# Mutations in a minibinder against a DUF2691 family protein

The target is a DUF2691 family protein from Ectobacillus antri, and the sequence used may represent one domain of it. Its site combines a group of β-strands with neighbouring loops rich in acidic residues. The 67-residue binder faces it with a four-stranded sheet.

Target sequence: MEHIGVRFRAPGDENTMVSILQLLEFVDIETYMWQVTNHEIYIIKDDGFVGTDGLFGDRSSVYSGKEIELELTGKKYYAISISLRGFPKHVDKNEIENFYLKDIFDFPQMSCELILNLVDNDYLFFLCKDETLLDVARNHFKNIGCYDITYITST

Starting binder: MEVKIISIKSFKLNPKTRLYVMKLSLGDKIFYAFFMVDENGEIVKAFNKEPSEEVKEKSKELFKEKI

Co-folded model of the target and the binder:
Amino acid sequence: MEHIGVRFRAPGDENTMVSILQLLEFVDIETYMWQVTNHEIYIIKDDGFVGTDGLFGDRSSVYSGKEIELELTGKKYYAISISLRGFPKHVDKNEIENFYLKDIFDFPQMSCELILNLVDNDYLFFLCKDETLLDVARNHFKNIGCYDITYITST
Amino acid sequence: MEVKIISIKSFKLNPKTRLYVMKLSLGDKIFYAFFMVDENGEIVKAFNKEPSEEVKEKSKELFKEKI
Repeated sequence: MEHIGVRFRAPGDENTMVSILQLLEFVDIETYMWQVTNHEIYIIKDDGFVGTDGLFGDRSSVYSGKEIELELTGKKYYAISISLRGFPKHVDKNEIENFYLKDIFDFPQMSCELILNLVDNDYLFFLCKDETLLDVARNHFKNIGCYDITYITST
Repeated sequence: MEVKIISIKSFKLNPKTRLYVMKLSLGDKIFYAFFMVDENGEIVKAFNKEPSEEVKEKSKELFKEKI
């Protein structure tokens, strides 16, 4: 029985919106190219601006780890949904752009190495092929206050 | 058709301002309303993706009843 990921809840701290960069802090995000897709996410500013400045644009696209960092650093946002999918840099950009995962149990056979999925600023899953990295991830999520962490198991 | 509240979440933005995020339904449509509230309980900014002014006003009424 092989673990392919974890499902979990965002930290119960009522004063903190989810930070994607904090969630991925244990990952060297610059080692991957990233598909960002299924996203509806709002930038929240202290001066009363609540709007869509097109954080990651309005369609699925491919970003370097540096571009992910630049897009998110120093911003507060509320994610209704977002999926970040990391690929080895040698994978063709067109393959990354057209990547589609219908069933999470197909993940082990795909070229994607890891997936972070966030819904309603609260419901998350993280898929990862490297079991050592998955253990690191699980401990990291626990340490930052995520809860209800359960394994997703291949059948 | 009646607008219903599915959930409300809140977050402290700074010492004087709190953000509320309301998940709402109108029939089978889901939409979100955002309200920034000052330390006196006054709404200082509102954002609603739903384009109807009627739904925006109803969402605001529902928010005021709940807080």

All structures and outcomes here are computed, not measured, with each change judged by the score of a predicted interface. Each mutant is built on and compared with the incumbent, the best design so far. Residues belong to the binder unless assigned to the target.

## Phe11Tyr and Lys12Leu

This mutant comes out ahead of the starting design in the prediction and becomes the incumbent. On strand 1, Tyr11 keeps the phenylalanine's packing against target Met17 and Tyr78 but leaves target Thr16. Position 12 trades contact with target Asn15 for a backbone-to-backbone hydrogen bond with target Glu14. That bond needs no particular side chain, so any benefit may come from how the strand sits.

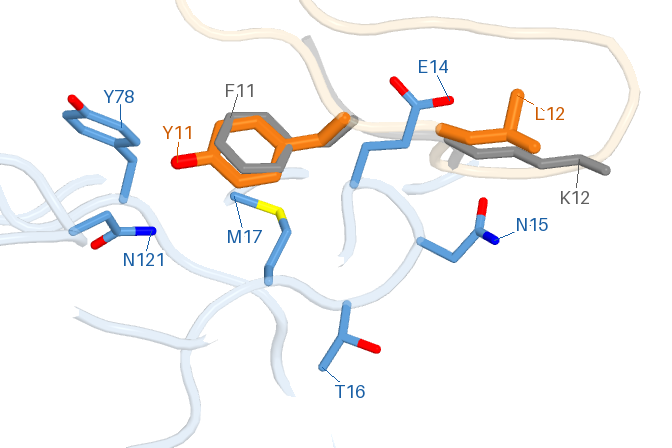
Phe11Tyr and Lys12Leu near target Glu14, Met17 and Tyr78, with old side chains gray, new ones orange and target residues blue. Dashes in these pictures mark polar contacts in a single prediction; the text follows the consensus of the predictions, so the two can differ.

## Lys9Leu and Asn14Pro

The pair is far inferior by the score, and no reliable binding pose emerges. In the incumbent, Lys9 forms a salt bridge with target Asp122, and Asn14 hydrogen-bonds to the backbone of target Asp46. The new side chains can do neither, and proline also constrains the backbone of strand 1. Either mutation could be responsible.

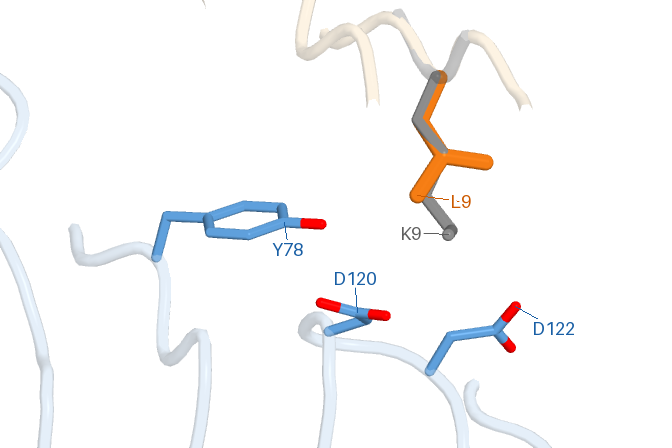
Lys9Leu, overlaid on the incumbent's pose, near target Asp120 and Asp122.

## Arg18Tyr and Met36Phe

These mutations are predicted to impair binding severely. Arg18, on strand 2, gives up its salt bridge with target Glu14, while Met36, on strand 3, gives up packing against target Gly48, Phe49 and Val50. The binder shifts, and neither new ring finds a lasting contact.

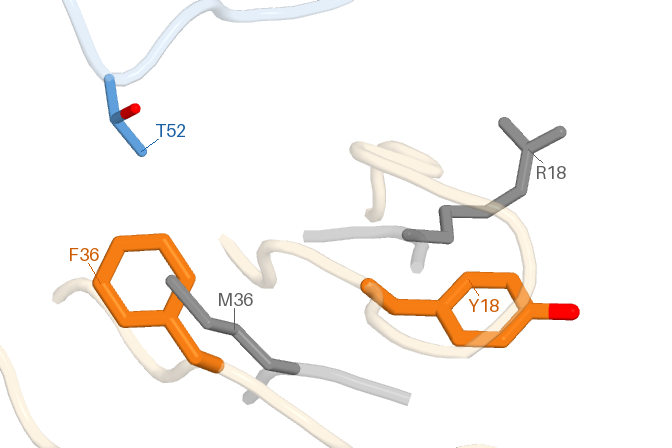
Met36Phe and Arg18Tyr with target Thr52, the incumbent overlaid on the mutant's pose.

## Leu19Val, Val21Tyr and Lys23His

The triple mutant falls far behind in the prediction, which cannot place it with confidence. All three positions lie on strand 2, where Leu19 contacts target Met17 and Ile44, Val21 meets target Tyr78, and Lys23 pairs with target Asp120. A shortened side chain, a bulky ring and the loss of a positive charge are all plausible causes.

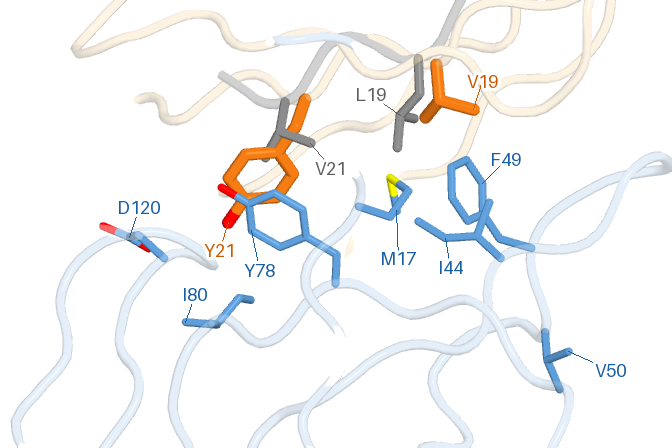
Val21Tyr and Leu19Val near target Met17, Ile44 and Tyr78.

## Lys9His and Leu13Lys

By the score this mutant is markedly inferior, with an uncertain pose. Histidine is shorter than Lys9 and mostly neutral, making it a weaker partner for target Asp122. Leu13 rests on target Ile44 and bonds through its backbone to target Lys76, so lysine may be bringing charge to a spot suited to a hydrocarbon.

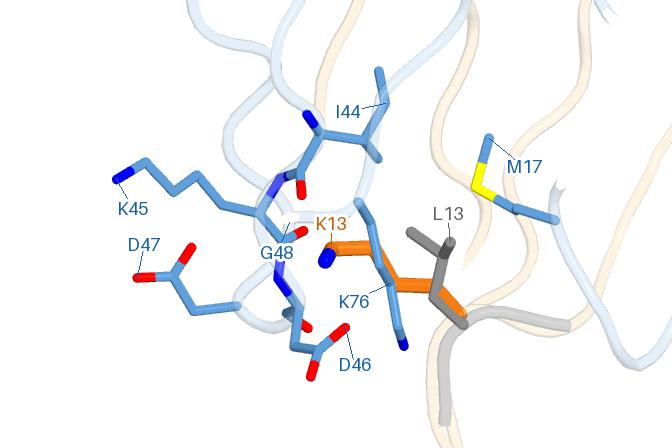
Leu13Lys, overlaid on the incumbent's pose, near target Ile44 and Lys76.

## Leu12Val and Lys23Gly

Binding is predicted to be impaired. Val12 keeps the backbone bond to target Glu14 and adds packing there. Gly23, however, loses the salt bridge with target Asp120, and the hydrogen bond from Tyr32 to that aspartate also disappears. Lys9 now pairs with target Asp120, apparently without making up the loss.

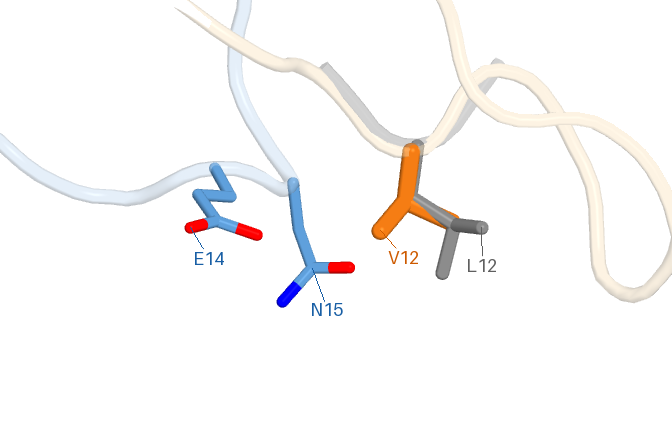
Leu12Val beside target Glu14 and Asn15.

## Phe34Val and Phe47Ile

This mutant comes out well behind in the prediction. Phe34, on strand 3, lies against target Val50 and Tyr78, whereas valine meets only target Tyr42. Phe47, on strand 4, covers target Tyr42, Val50 and Thr52, whereas isoleucine just grazes target Val50. Removing both rings probably leaves this nonpolar surface poorly covered.

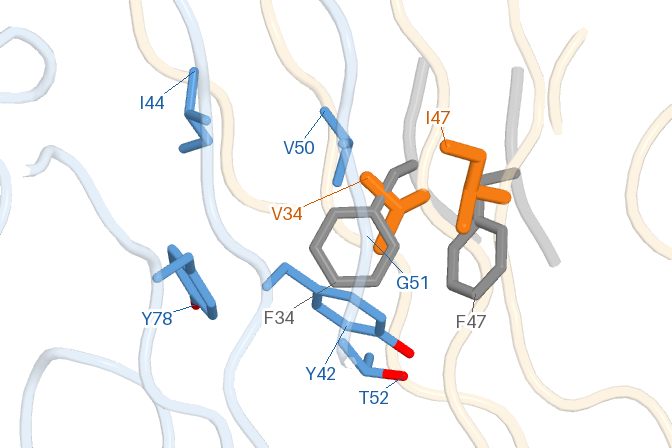
Phe34Val and Phe47Ile near target Tyr42, Val50 and Tyr78.

## Ile6Val and Asp38Lys

The mutant is superior by the score, and both mutations are carried forward. Position 6 has no lasting target contact in either form. Asp38, on strand 3, also has none, but Lys38 hydrogen-bonds to the backbone of target Asp47. Reversing the charge plausibly suits this acidic loop. Nearby packing rearranges too, with Phe34 and Ala46 meeting target Phe49, so the cause is not isolated.

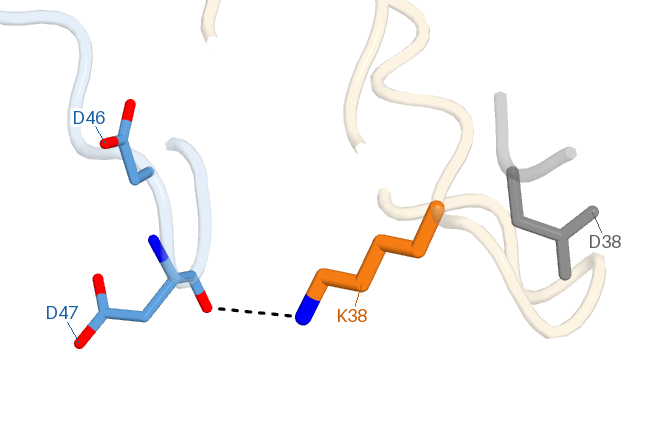
Asp38Lys beside target Asp46 and Asp47.

## Tyr11Leu, Leu13Asp and Lys23Leu

A large impairment of binding is predicted, along with a shifted pose. Leu11 still meets target Tyr78 but exchanges target Thr16 and Met17 for Ile44. Asp13 loses the leucine's packing on target Met17 and Ile44, and its backbone bond moves from target Lys76 to Glu14. Leu23 cannot pair with target Asp120. Together the mutations make the binder more negative, which probably suits an acidic site poorly.

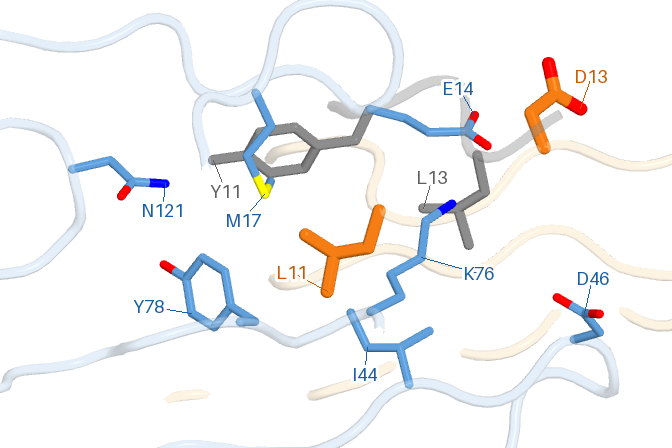
Tyr11Leu and Leu13Asp near target Glu14, Met17, Ile44 and Tyr78.

## Tyr11Met, Leu13Asn and Arg18Gln

This combination is inferior by the score. Met11 retains target Met17 and Tyr78 but not Thr16. Asn13 keeps the backbone bond to target Lys76 and adds one to the backbone of target Lys45, at the expense of packing on target Met17 and Ile44. Position 18 only brushes target Asn15 in either form. The new hydrogen bond may be a poor exchange for nonpolar contact.

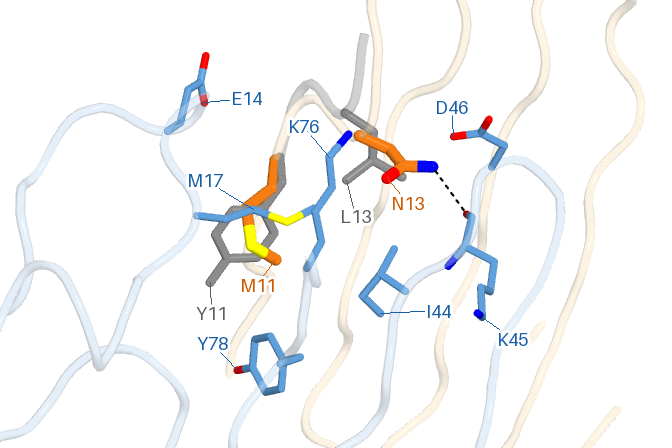
Leu13Asn and Tyr11Met near target Met17, Ile44, Lys45 and Tyr78.

## Tyr11Trp, Lys23Arg and Ala46Leu

The prediction puts this mutant about level with the incumbent, which stays. Trp11 keeps target Met17 and Tyr78 and extends to target Glu14 and Asn121. Arg23 preserves the salt bridge with target Asp120, and Leu46 adds target Tyr42 to its contact with Phe49. Aromatic and basic character are conserved, which may explain the tolerance, but the wider packing brings no net gain.

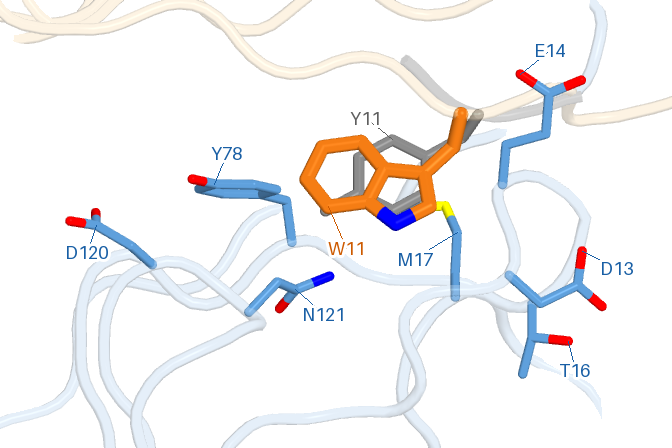
Tyr11Trp near target Glu14, Met17, Tyr78 and Asn121.

## Phe35Ile, Met36Phe and Ala46Val

These mutations are predicted to improve binding, and the mutant takes over as incumbent. Position 35 stays clear of the target. Met36 contacts target Gly48 and Phe49, whereas Phe36 spans target Ile44, Gly48 and Val50. Position 46 and Phe34 both move from target Phe49 to Val50, and Lys38 loses its hydrogen bond. A fuller nonpolar cluster around target Val50 is a plausible explanation. Met36Phe fared badly alongside Arg18Tyr, so its setting seems to matter.

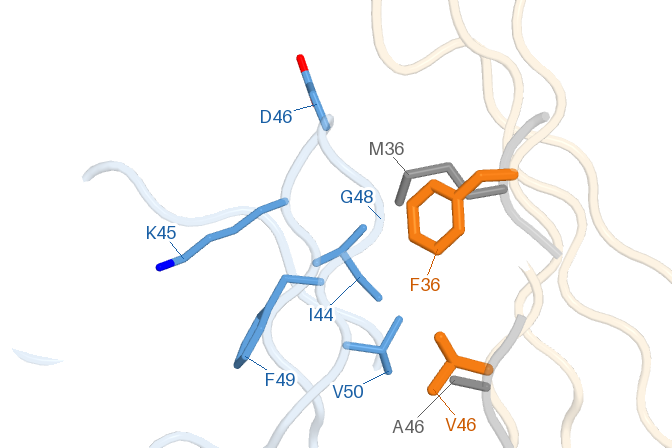
Met36Phe and Ala46Val near target Ile44, Gly48 and Val50.

## Tyr32Ile and Val46Trp

The pair comes out far behind in the prediction. Tyr32, on strand 3, packs against target Tyr78, Ile80 and Asp120 and hydrogen-bonds to the aspartate, while isoleucine keeps only a marginal contact with target Ile80. Trp46 loses the valine's hold on target Val50. Phe47 replaces Asn48 against target Glu40, Tyr42 and Ile80, though without the hydrogen bond to the glutamate.

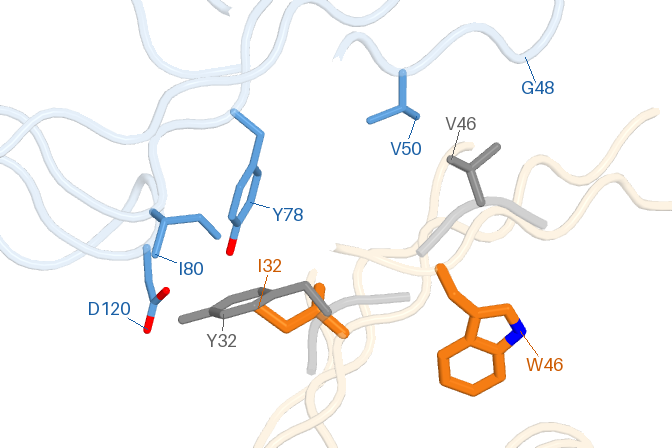
Tyr32Ile and Val46Trp near target Val50, Ile80 and Asp120.

## Asn14Lys and Phe34Tyr

This mutant is greatly inferior by the score and has no dependable pose. In the incumbent, Asn14 hydrogen-bonds to target Asp46, and Phe34 sits among target Tyr42, Ile44, Val50 and Tyr78. An added hydroxyl may be hard to accommodate in those nonpolar surroundings, or lysine may not reproduce the geometry of the shorter asparagine.

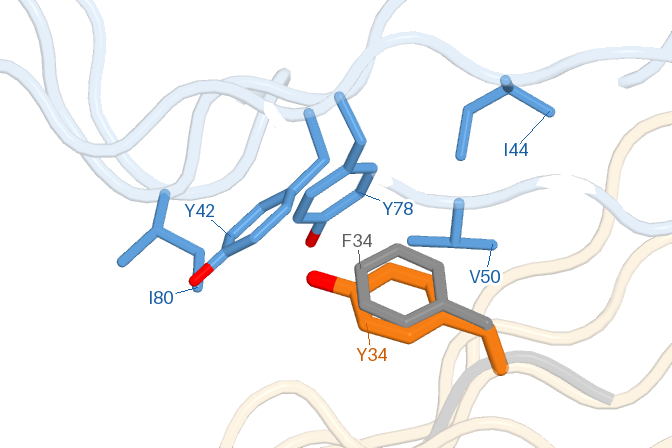
Phe34Tyr, overlaid on the incumbent's pose, among target Tyr42, Ile44, Val50 and Tyr78.

## Thr17Val and Val44Ile

Predicted binding is essentially unchanged, and neither mutation is kept. Position 17, on strand 2, only skims target Asp46 before and after. On strand 4, Ile44 firms up the valine's slight contact with target Gly48. Both positions appear peripheral.

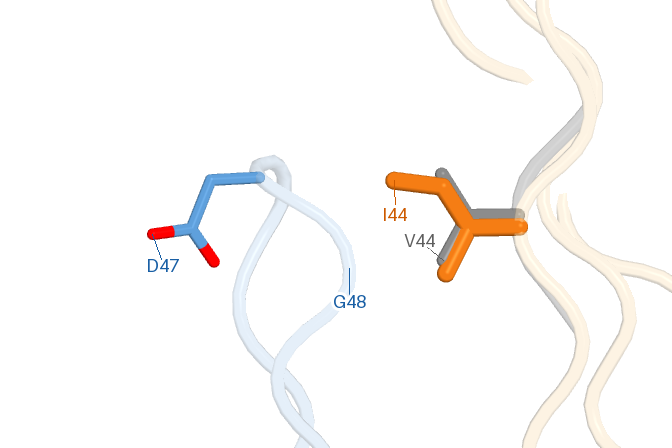
Val44Ile beside target Asp47 and Gly48.

## Leu12Tyr and Arg18Tyr

The prediction places this mutant far behind and finds no convincing pose. Both original residues engage target Glu14, Leu12 through the backbone and Arg18 through a salt bridge. Tyrosine cannot supply that charge, and two rings may crowd the loop. Arg18Tyr has now appeared in two severe setbacks, though never alone.

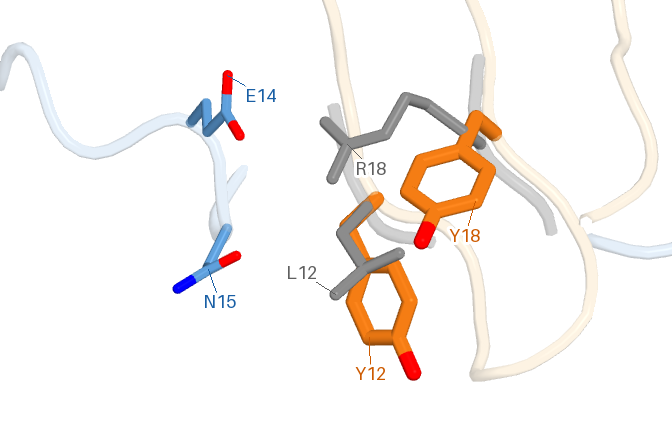
Leu12Tyr and Arg18Tyr, overlaid on the incumbent's pose, near target Glu14 and Asn15.

## Tyr11Leu, Leu13Ile and Phe36Gln

These mutations are predicted to impair binding. Leu11 keeps target Met17 and Tyr78, and Ile13 keeps target Ile44 and the backbone bond to target Lys76. Gln36 gains a hydrogen bond to the backbone of target Phe49 but leaves target Ile44 and Val50. Phe34 also loses target Ile44, so a thinner nonpolar cluster may contribute.

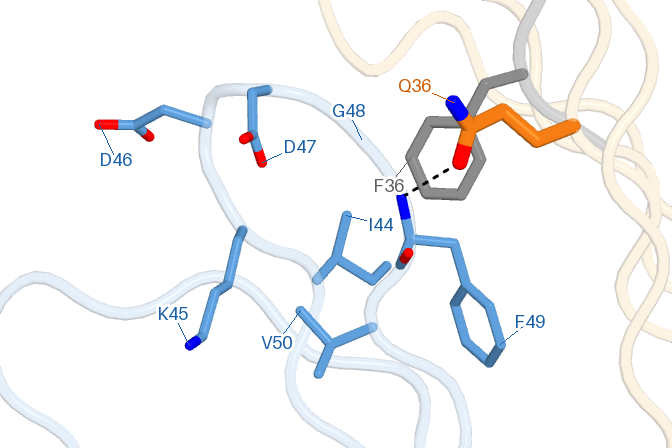
Phe36Gln near target Ile44, Gly48, Phe49 and Val50.

## Leu19Ala and Tyr32Val

By the score, the mutant is inferior by a wide margin. Ala19 no longer reaches target Ile44. Val32 retains target Ile80 but loses target Tyr78 and the hydrogen bond to target Asp120. Both shorter side chains probably leave gaps at the interface.

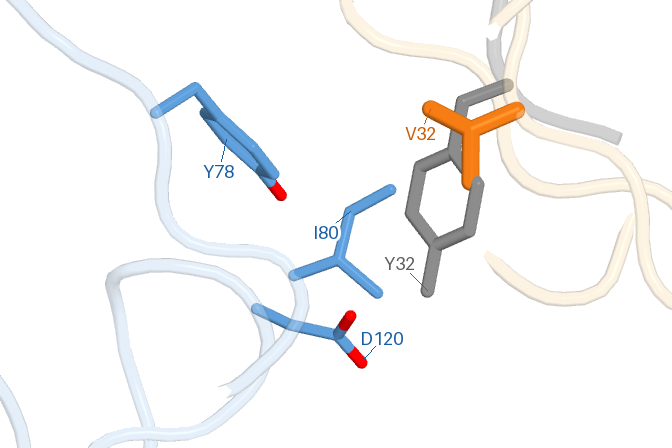
Tyr32Val near target Tyr78, Ile80 and Asp120.

## Lys9Ser and Leu12Met

This mutant is roughly equivalent by the score and is not adopted. Ser9 gives up the salt bridge with target Asp122 and scarcely meets target Tyr78. Met12 loses the backbone bond to target Glu14 and only brushes that loop. Neither interaction seems essential, so a lost salt bridge alone is unlikely to explain the earlier setbacks involving Lys9.

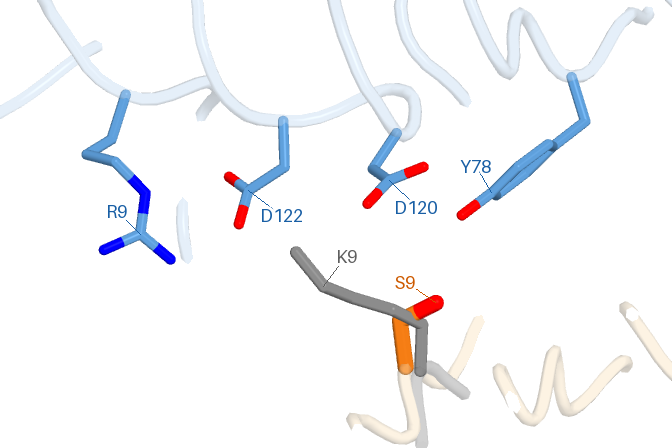
Lys9Ser near target Tyr78, Asp120 and Asp122.

## The final design and the target's preferences

The best design carries Ile6Val, Phe11Tyr, Lys12Leu, Phe35Ile, Met36Phe, Asp38Lys and Ala46Val. It is far superior to the start by the score, and its interface is predicted with confidence.

Final binder: MEVKIVSIKSYLLNPKTRLYVMKLSLGDKIFYAFIFVKENGEIVKVFNKEPSEEVKEKSKELFKEKI

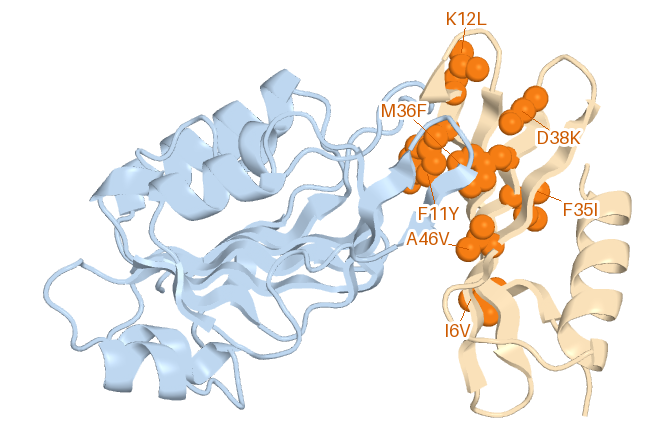
The final complex, with the target pale blue, the binder pale orange and the mutated side chains as orange spheres.

Because every mutant combines mutations, preferences at single positions are inferences. The predictions favor nonpolar coverage of target Met17, Tyr42, Ile44, Val50 and Tyr78. On the binder, this means an aromatic residue at 11, leucines at 13 and 19, phenylalanines at 34 and 36, and modest aliphatic side chains at 21 and 46.

Around that core, they favor partners for the target's acidic residues: Tyr32 and a lysine or arginine at 23 for target Asp120, Arg18 for target Glu14, Asn14 for target Asp46, and Asn48 for target Glu40. Binder positions 9, 12, 17 and 44 tolerate some variation.

The predictions argue against shortening Leu19, Tyr32 or Phe34, placing polar side chains at 13, 34 or 36, and removing the positive charge at 18 or 23. They give little reason to trade the core's nonpolar packing for an extra hydrogen bond.